The target is a bacterial stress protein, and the binder is a nanobody (VHH) of 121 residues. The starting design has no reliably predicted position on the target, so none of its contacts can be assigned.

Target sequence: MVEHLVILKFKPGTTSEQLETFLESAWGLRDKIEGIVDLSAGANYTERSQGFTHGVCVRFTDKAALDHYLPHPAHVEVVENCIKPIVDDIIVIDYEF

Starting design: QVQLVESGGGLVQAGDSLRLSCAASGLTISDYVMGWFRQAPGREREFVASIYGDRAYIYGTDSVKGRFAISRDNAKNTMYLQMNSLKPEDTAVYYCAAVDGRGYYFSDGYWGQGTQVTVSS

Predicted structure:
Amino acid sequence: MVEHLVILKFKPGTTSEQLETFLESAWGLRDKIEGIVDLSAGANYTERSQGFTHGVCVRFTDKAALDHYLPHPAHVEVVENCIKPIVDDIIVIDYEF
Amino acid sequence: QVQLVESGGGLVQAGDSLRLSCAASGLTISDYVMGWFRQAPGREREFVASIYGDRAYIYGTDSVKGRFAISRDNAKNTMYLQMNSLKPEDTAVYYCAAVDGRGYYFSDGYWGQGTQVTVSS
Repeated sequence: MVEHLVILKFKPGTTSEQLETFLESAWGLRDKIEGIVDLSAGANYTERSQGFTHGVCVRFTDKAALDHYLPHPAHVEVVENCIKPIVDDIIVIDYEF
Repeated sequence: QVQLVESGGGLVQAGDSLRLSCAASGLTISDYVMGWFRQAPGREREFVASIYGDRAYIYGTDSVKGRFAISRDNAKNTMYLQMNSLKPEDTAVYYCAAVDGRGYYFSDGYWGQGTQVTVSS
């Protein structure tokens, strides 16, 4: 299996509506893309995040499923329309288990 | 220096086919998420198709999905968009784009200059 971990920091002035749209769109990917075992997304509630306020975790069946996810239209729409306009910084870790 | 060059556009009649090409230099297309975008006059640029690894996707209405296909030839370092049964609504400038893992966004990636496709009724 592959774990795809994403943490996000957003630009000053990002609205709660924009954050809600981002979270809803990220959760929606779970049902739109093959090879996703599970997906979660949420706001951070702890203090050790160094300004990163949100996380997305996507579990895939294998590396090929992650490779299918990257160009998938549903994923491209979320990244370009919901994340890119408001993101200040993003850290991504992918690992096998 | 990375360069993406589109070709194959032109003026055609409704029902015709075109094959667009995106020749890449300065990058290896198999290492990138490659995509096609289009922009009609007075409209925002829209996503059309993407390819990475062994997966290819066409975005849009069922009509577009049944008429367009994306492919690549790694030996020629060239991506293609096959457009069949063209309609006047397909009239646009077509752009190829590439994004690596560090960019993550097509909007921050490499872009060609575009090729005009005009479909007369």

All structures and all changes in binding described here are computed, and none has been confirmed by measurement. Residues are numbered sequentially along each chain, not by an antibody scheme. Each mutant is made from, and compared with, the best design so far, called the incumbent.

## Mutant 1: position 102

The mutation is arginine 102 to tyrosine, in the binder's CDR3. Arg102 has no known partner. With tyrosine here, the binder is predicted to hold the target less firmly. The complex remains ill defined, so no contact explains the loss. Arg102 stays.

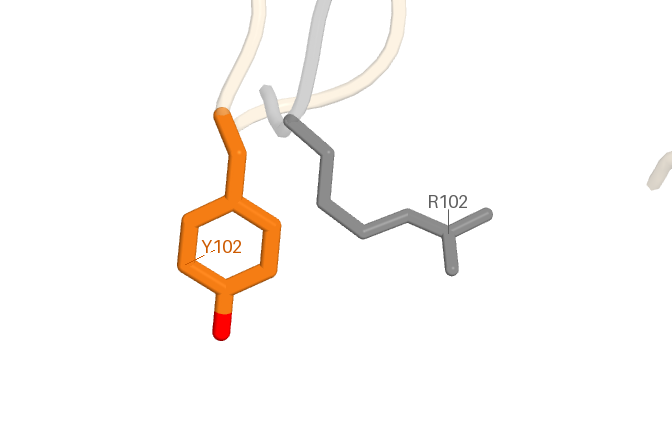
Arginine 102 to tyrosine, with no target residue near enough to draw; close-ups show old side chains in gray, new ones in orange and target residues in blue. The close-ups each come from a single predicted structure, whose polar contacts are dashed; the discussion ignores those that don't recur across predictions.

## Mutant 2: position 107

Serine 107, also in CDR3 and without assigned contacts, goes to arginine. Modeling suggests that the binder loses affinity. The long, positive side chain brings no dependable pose, leaving the cause unclear. Ser107 stays.

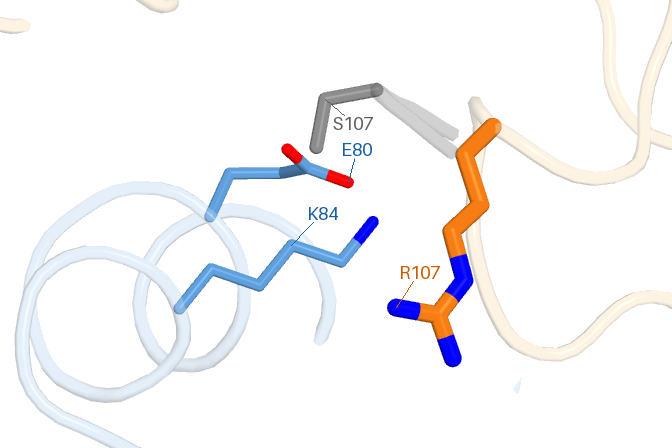
Serine 107 to arginine, with the target's Glu80 and Lys84.

## Mutant 3: position 50

In CDR2, serine 50, whose partners are unknown, goes to aspartate. Once this negative charge is introduced, the predicted interaction weakens. Again the placement is too uncertain to supply a reason, and the starting design remains the incumbent.

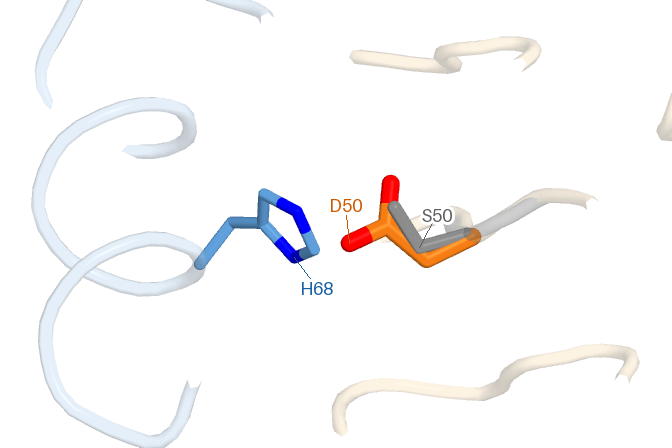
Serine 50 to aspartate, with the old binder laid onto the new pose and the target's His68 drawn.

## Mutant 4: positions 33 and 104

Valine 33 goes to isoleucine in CDR1, and tyrosine 104 to phenylalanine in CDR3. Neither old residue has assigned contacts. This mutant's computed grip on the target is tighter than before, and it becomes the incumbent.

A defined pose now appears. Ile33 rests against the target's Leu70 and Pro71, while Phe104 lies among its Val6, Val79, Ile90 and Val92. Adding a carbon at 33 and removing a hydroxyl at 104 both plausibly suit these nonpolar surfaces, though the credit cannot be divided.

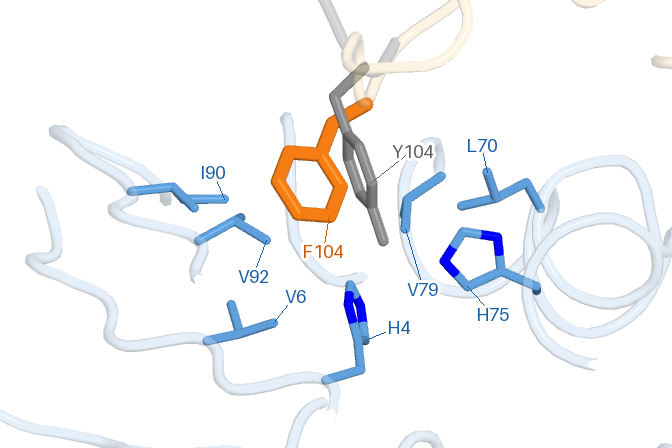
Tyrosine 104 to phenylalanine, with target residues including Val6, Val79, Ile90 and Val92.

## Mutant 5: positions 104 and 107

Phenylalanine 104 goes to isoleucine, and serine 107 to aspartate. Phe104 occupies the hydrophobic patch just described, and Ser107 hydrogen-bonds to the target's Glu80 through both backbone and side chain. The modeled complex suggests that the pair greatly loosens binding.

The defined pose is lost. Isoleucine may fill the patch poorly, and aspartate may repel Glu80; either could be responsible. Neither is kept.

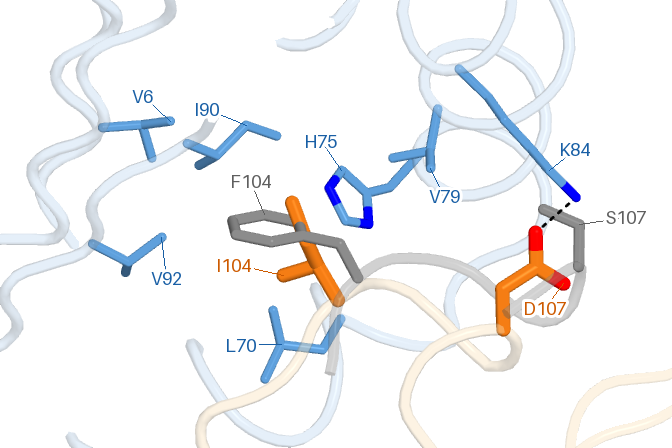
Phenylalanine 104 to isoleucine and serine 107 to aspartate, with target residues including Val6, Val79, Lys84 and Val92.

## Mutant 6: positions 59, 104 and 107

Tyrosine 59 goes to isoleucine, phenylalanine 104 to tyrosine, and serine 107 to glycine. Tyr59, in CDR2, lies against the target's Pro73 and Glu77 and hydrogen-bonds to the latter; the other residues sit as above. With these mutations, the binder is predicted to hold the target far less firmly.

No reliable pose remains. The mutant removes hydrogen-bonding side chains at 59 and 107 and returns a hydroxyl to the nonpolar patch, any of which might hurt. All are discarded.

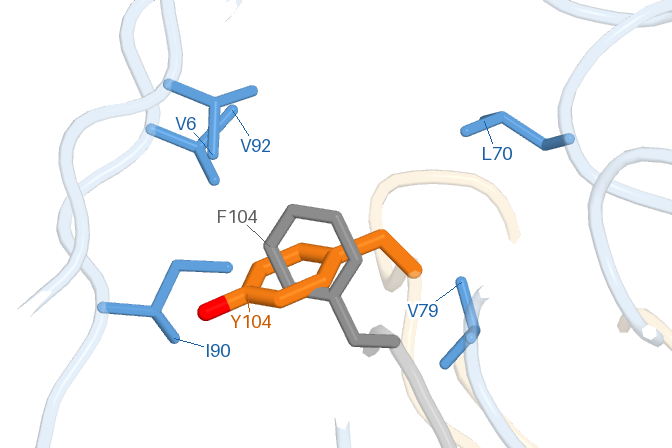
Phenylalanine 104 to tyrosine, with the target's Val6, Leu70, Val79, Ile90 and Val92.

## Mutant 7: position 101

Glycine 101, in CDR3, goes to arginine. The glycine only grazes the target's Leu70. Modeling suggests that the binder gains affinity, and Arg101 is carried forward. The arginine also just brushes Leu70, so the contacts do not account for the gain.

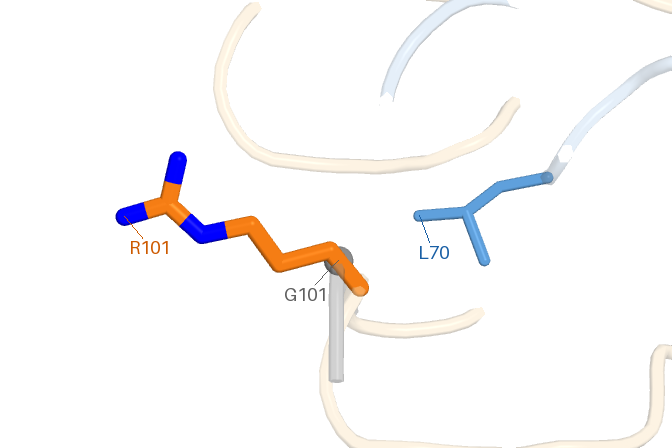
Glycine 101 to arginine, with the target's Leu70.

## Mutant 8: position 105

Tyrosine 105, in CDR3, goes to valine. The tyrosine leans on the target's Val79, Ile83 and Lys84. Once valine is introduced, the predicted interaction strengthens, and this mutant takes over as incumbent.

Val105 keeps Val79 and Lys84 but gives up Ile83. Elsewhere, the binder's Arg101 now forms a salt bridge with the target's Asp67 and settles against Leu70, and Ser107 meets Lys84. The smaller side chain may let the whole loop seat more closely.

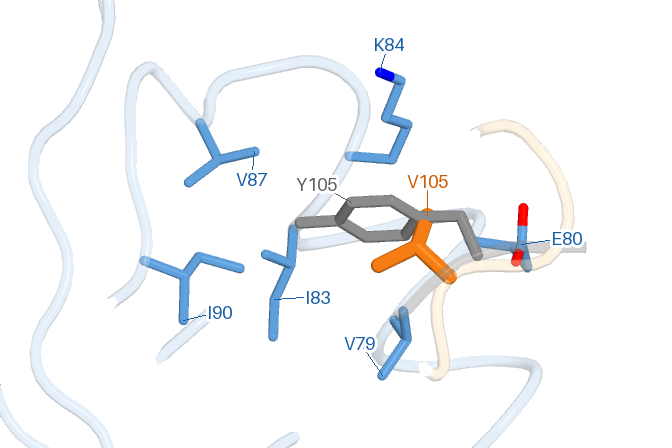
Tyrosine 105 to valine, with target residues including Val79, Ile83 and Lys84.

## Mutant 9: positions 50 and 106

Serine 50 goes to alanine, and phenylalanine 106, in CDR3, to methionine. Ser50 touches the target's Pro71 and hydrogen-bonds to its backbone. Phe106 covers the target's Val76, and its backbone hydrogen-bonds to Glu80. The mutant's computed grip is far looser than before.

Its placement becomes uncertain. Alanine lacks the serine's hydroxyl, and methionine replaces a rigid ring with a flexible chain, but their effects cannot be separated. The incumbent stands.

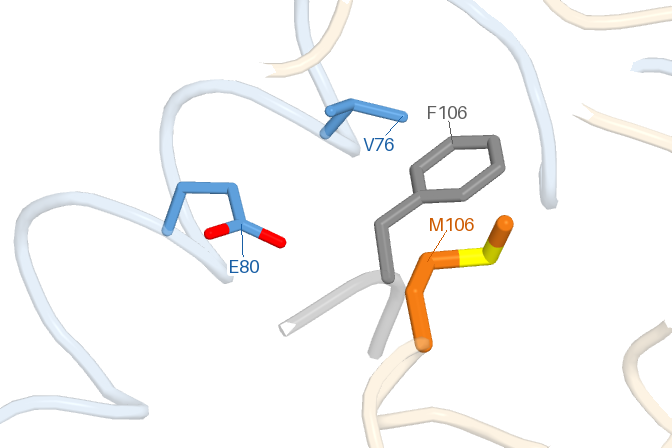
Phenylalanine 106 to methionine, with the target's Val76 and Glu80.

## Mutant 10: position 50

Serine 50, the hydrogen-bond partner of the target's Pro71 backbone, goes to arginine alone. The modeled complex suggests that this loosens binding sharply, and the pose is no longer dependable. Arginine is probably too large for a spot so close to the target. Both it and the earlier aspartate would put a charge where a small, neutral hydroxyl seems to fit. Ser50 stays.

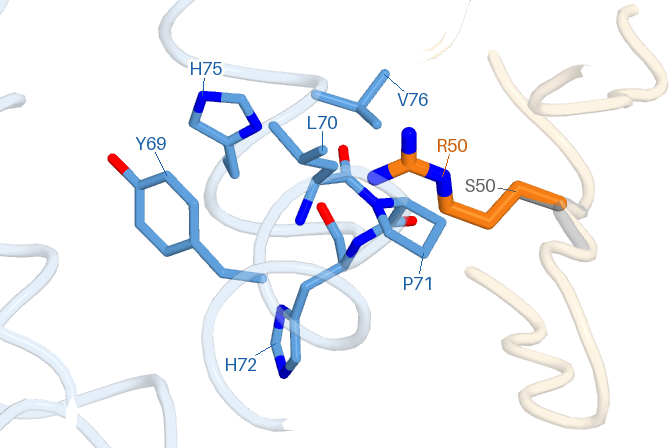
Serine 50 to arginine, with the mutant laid onto the earlier design's pose and target residues including Leu70, Pro71 and His72.

## Mutant 11: position 57

Tyrosine 57, in CDR2, goes to asparagine. The tyrosine lies along the target's Pro71, His72 and Pro73 and hydrogen-bonds to the backbone of His68. With asparagine, the binder is predicted to hold the target much less firmly, and it has no settled position. Asparagine can form hydrogen bonds, but likely lacks the reach and broad face of the ring. Tyr57 stays.

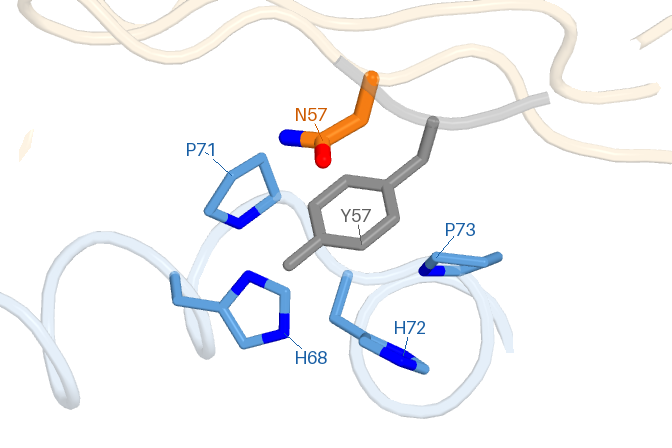
Tyrosine 57 to asparagine, with the target's His68, Pro71, His72 and Pro73.

## Mutant 12: position 57

The same tyrosine 57, spanning the target's His68 and Pro71 to Pro73, goes to histidine. Modeling suggests that the binder loses much of its affinity, and the pose is again undefined. An aromatic ring alone appears insufficient: histidine is shorter and more polar, and may be unable to cover the prolines while reaching the His68 backbone. It is not kept.

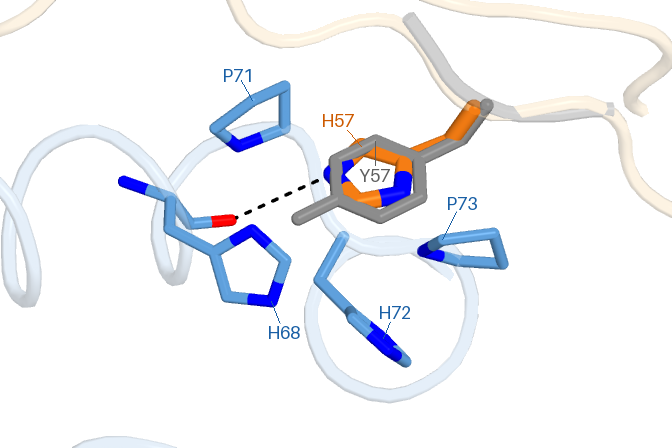
Tyrosine 57 to histidine, with the target's His68, Pro71, His72 and Pro73.

## Mutant 13: position 57

Tyrosine 57 now goes to glycine, removing the side chain that contacts this stretch of the target. Once glycine is introduced, the predicted interaction weakens greatly, and no trustworthy pose is found. Taken together, the substitutions at 57 suggest that the site needs tyrosine's size, perhaps along with its hydroxyl. The incumbent is unchanged.

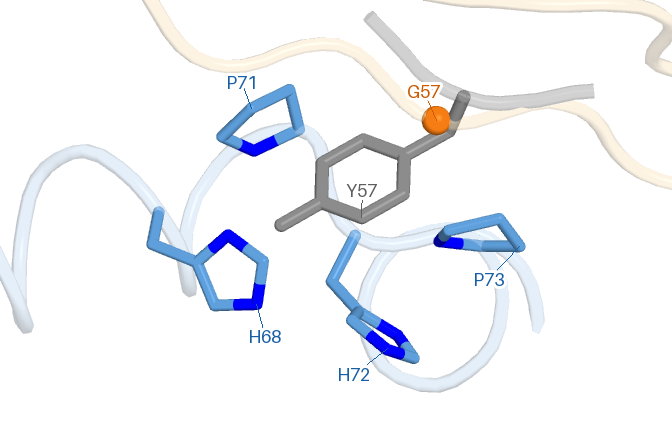
Tyrosine 57 to glycine, with the target's His68, Pro71, His72 and Pro73.

## Mutant 14: position 59

Tyrosine 59 goes to asparagine. The tyrosine rests on the target's Pro73 and Glu77 and hydrogen-bonds to Glu77. This mutant's computed grip is tighter than before, making it the incumbent.

Asn59 keeps the Pro73 contact and the hydrogen bond, but no longer presses against Glu77. A compact polar group seems to be enough here, and may suit the charged neighbor better than a bulky ring. The earlier isoleucine, though tested with other mutations, could not offer that bond.

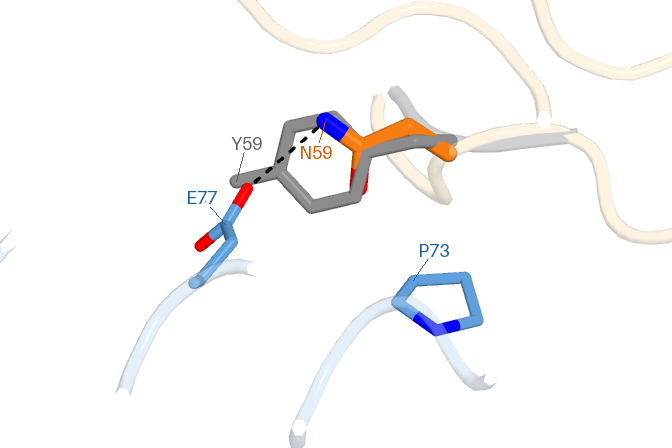
Tyrosine 59 to asparagine, with the target's Pro73 and Glu77.

## Mutant 15: positions 102, 103 and 104

Arginine 102 goes to tyrosine, glycine 103 to arginine, and phenylalanine 104 to tryptophan. Arg102 and Gly103 make no lasting contact, while Phe104 by now touches the target's Leu70, His75, Val79 and Val92. The modeled complex suggests that the combination tightens binding, and all three mutations are carried forward.

Tyr102 and Arg103 also lack a steady partner. Trp104 keeps Leu70, His75 and Val79, and trades Val92 for His4. Its larger ring may fill the site better, but its neighbors could contribute by shaping the loop. Tyr102 fared worse alone in the starting design, so its effect here is unclear.

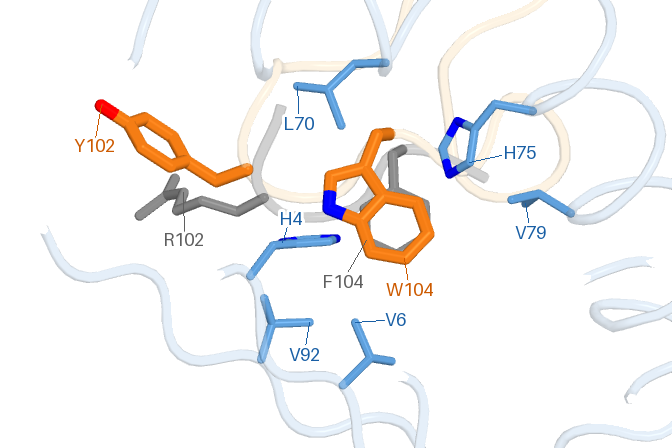
Phenylalanine 104 to tryptophan and arginine 102 to tyrosine, with target residues including His4, Leu70, His75 and Val79.

## Mutant 16: position 104

Tryptophan 104, which touches the target's His4, Leu70, His75 and Val79, goes to isoleucine. With this mutation, the binder is predicted to hold the target far less firmly.

Ile104 reaches only His75 and Val79. The binder's Asp108 gains a contact with the target's Lys84, but Asn59 loses its hydrogen bond to Glu77. Hydrophobicity alone seems inadequate; a broad ring probably spans the site and steadies the rest of the interface. Trp104 stays.

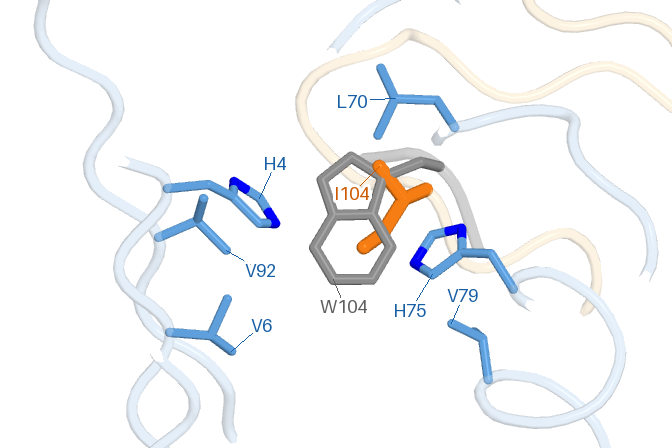
Tryptophan 104 to isoleucine, with target residues including His4, Leu70, His75 and Val79.

## Mutant 17: positions 52 and 55

In CDR2, tyrosine 52 goes to lysine and arginine 55 to glutamate. Tyr52 lies against the target's Asp67 and Pro71, and Arg55 against its His68. Modeling suggests a large loss of affinity.

The binder no longer has a defined placement. Losing the ring over Pro71 or bringing a negative charge near Asp67 could each be the cause. Neither mutation is kept.

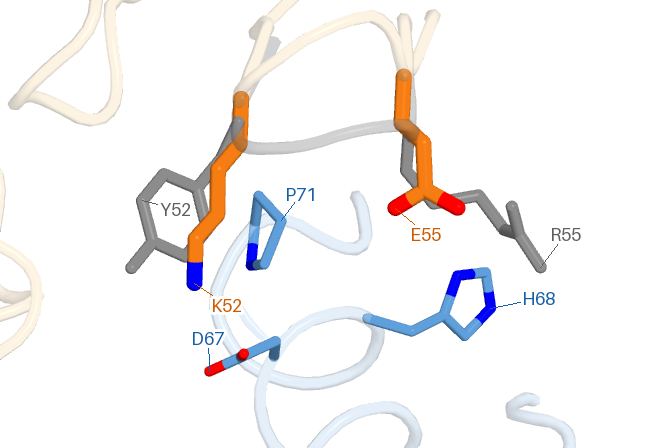
Tyrosine 52 to lysine and arginine 55 to glutamate, with the target's Asp67, His68 and Pro71.

## The final design

The best design overall is mutant 15, carrying Ile33, Asn59, Arg101, Tyr102, Arg103, Trp104 and Val105. It is predicted to bind far better than the starting design, with a confidently modeled interface.

Final sequence: QVQLVESGGGLVQAGDSLRLSCAASGLTISDYIMGWFRQAPGREREFVASIYGDRAYINGTDSVKGRFAISRDNAKNTMYLQMNSLKPEDTAVYYCAAVDRYRWVFSDGYWGQGTQVTVSS

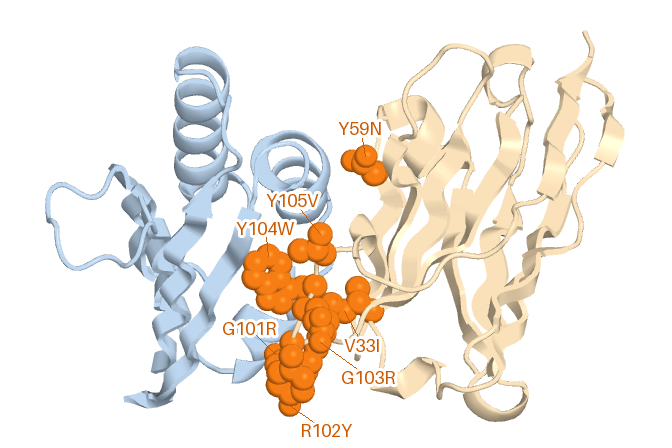
The whole final complex, with the target in pale blue, the binder in pale orange and side chains that differ from the start as orange spheres.

## What this target wants from a binder

The predictions favor a large aromatic side chain at binder position 104, spanning the target's strand residue His4 and the helical Leu70, His75 and Val79. Compact nonpolar residues serve elsewhere, with Ile33 on Leu70 and Pro71, and Val105 on Val79 and Lys84.

Around the target's Pro71 to Pro73, they favor tyrosine at binder position 57 and a small serine at 50, both hydrogen-bonding to target backbone. The binder's Tyr52, Phe106 and framework Phe47 add rings against Pro71, Pro73 or Val76, though none was tested alone.

Polar contacts complete the modeled interface, from binder to target: Arg101 to Asp67, Asp54 to His68, Asn59 to Glu77, Ser107 and the Phe106 backbone to Glu80, and Asp108 to Lys84.

The predictions argue against charged residues at 50, smaller residues at 57 and isoleucine at 104. Replacing Ser107 also fared poorly each time, though only once as a single mutation. Size has to be judged site by site: giving up a ring is favored at 59 and 105, but carries a heavy predicted cost at 57 and 104.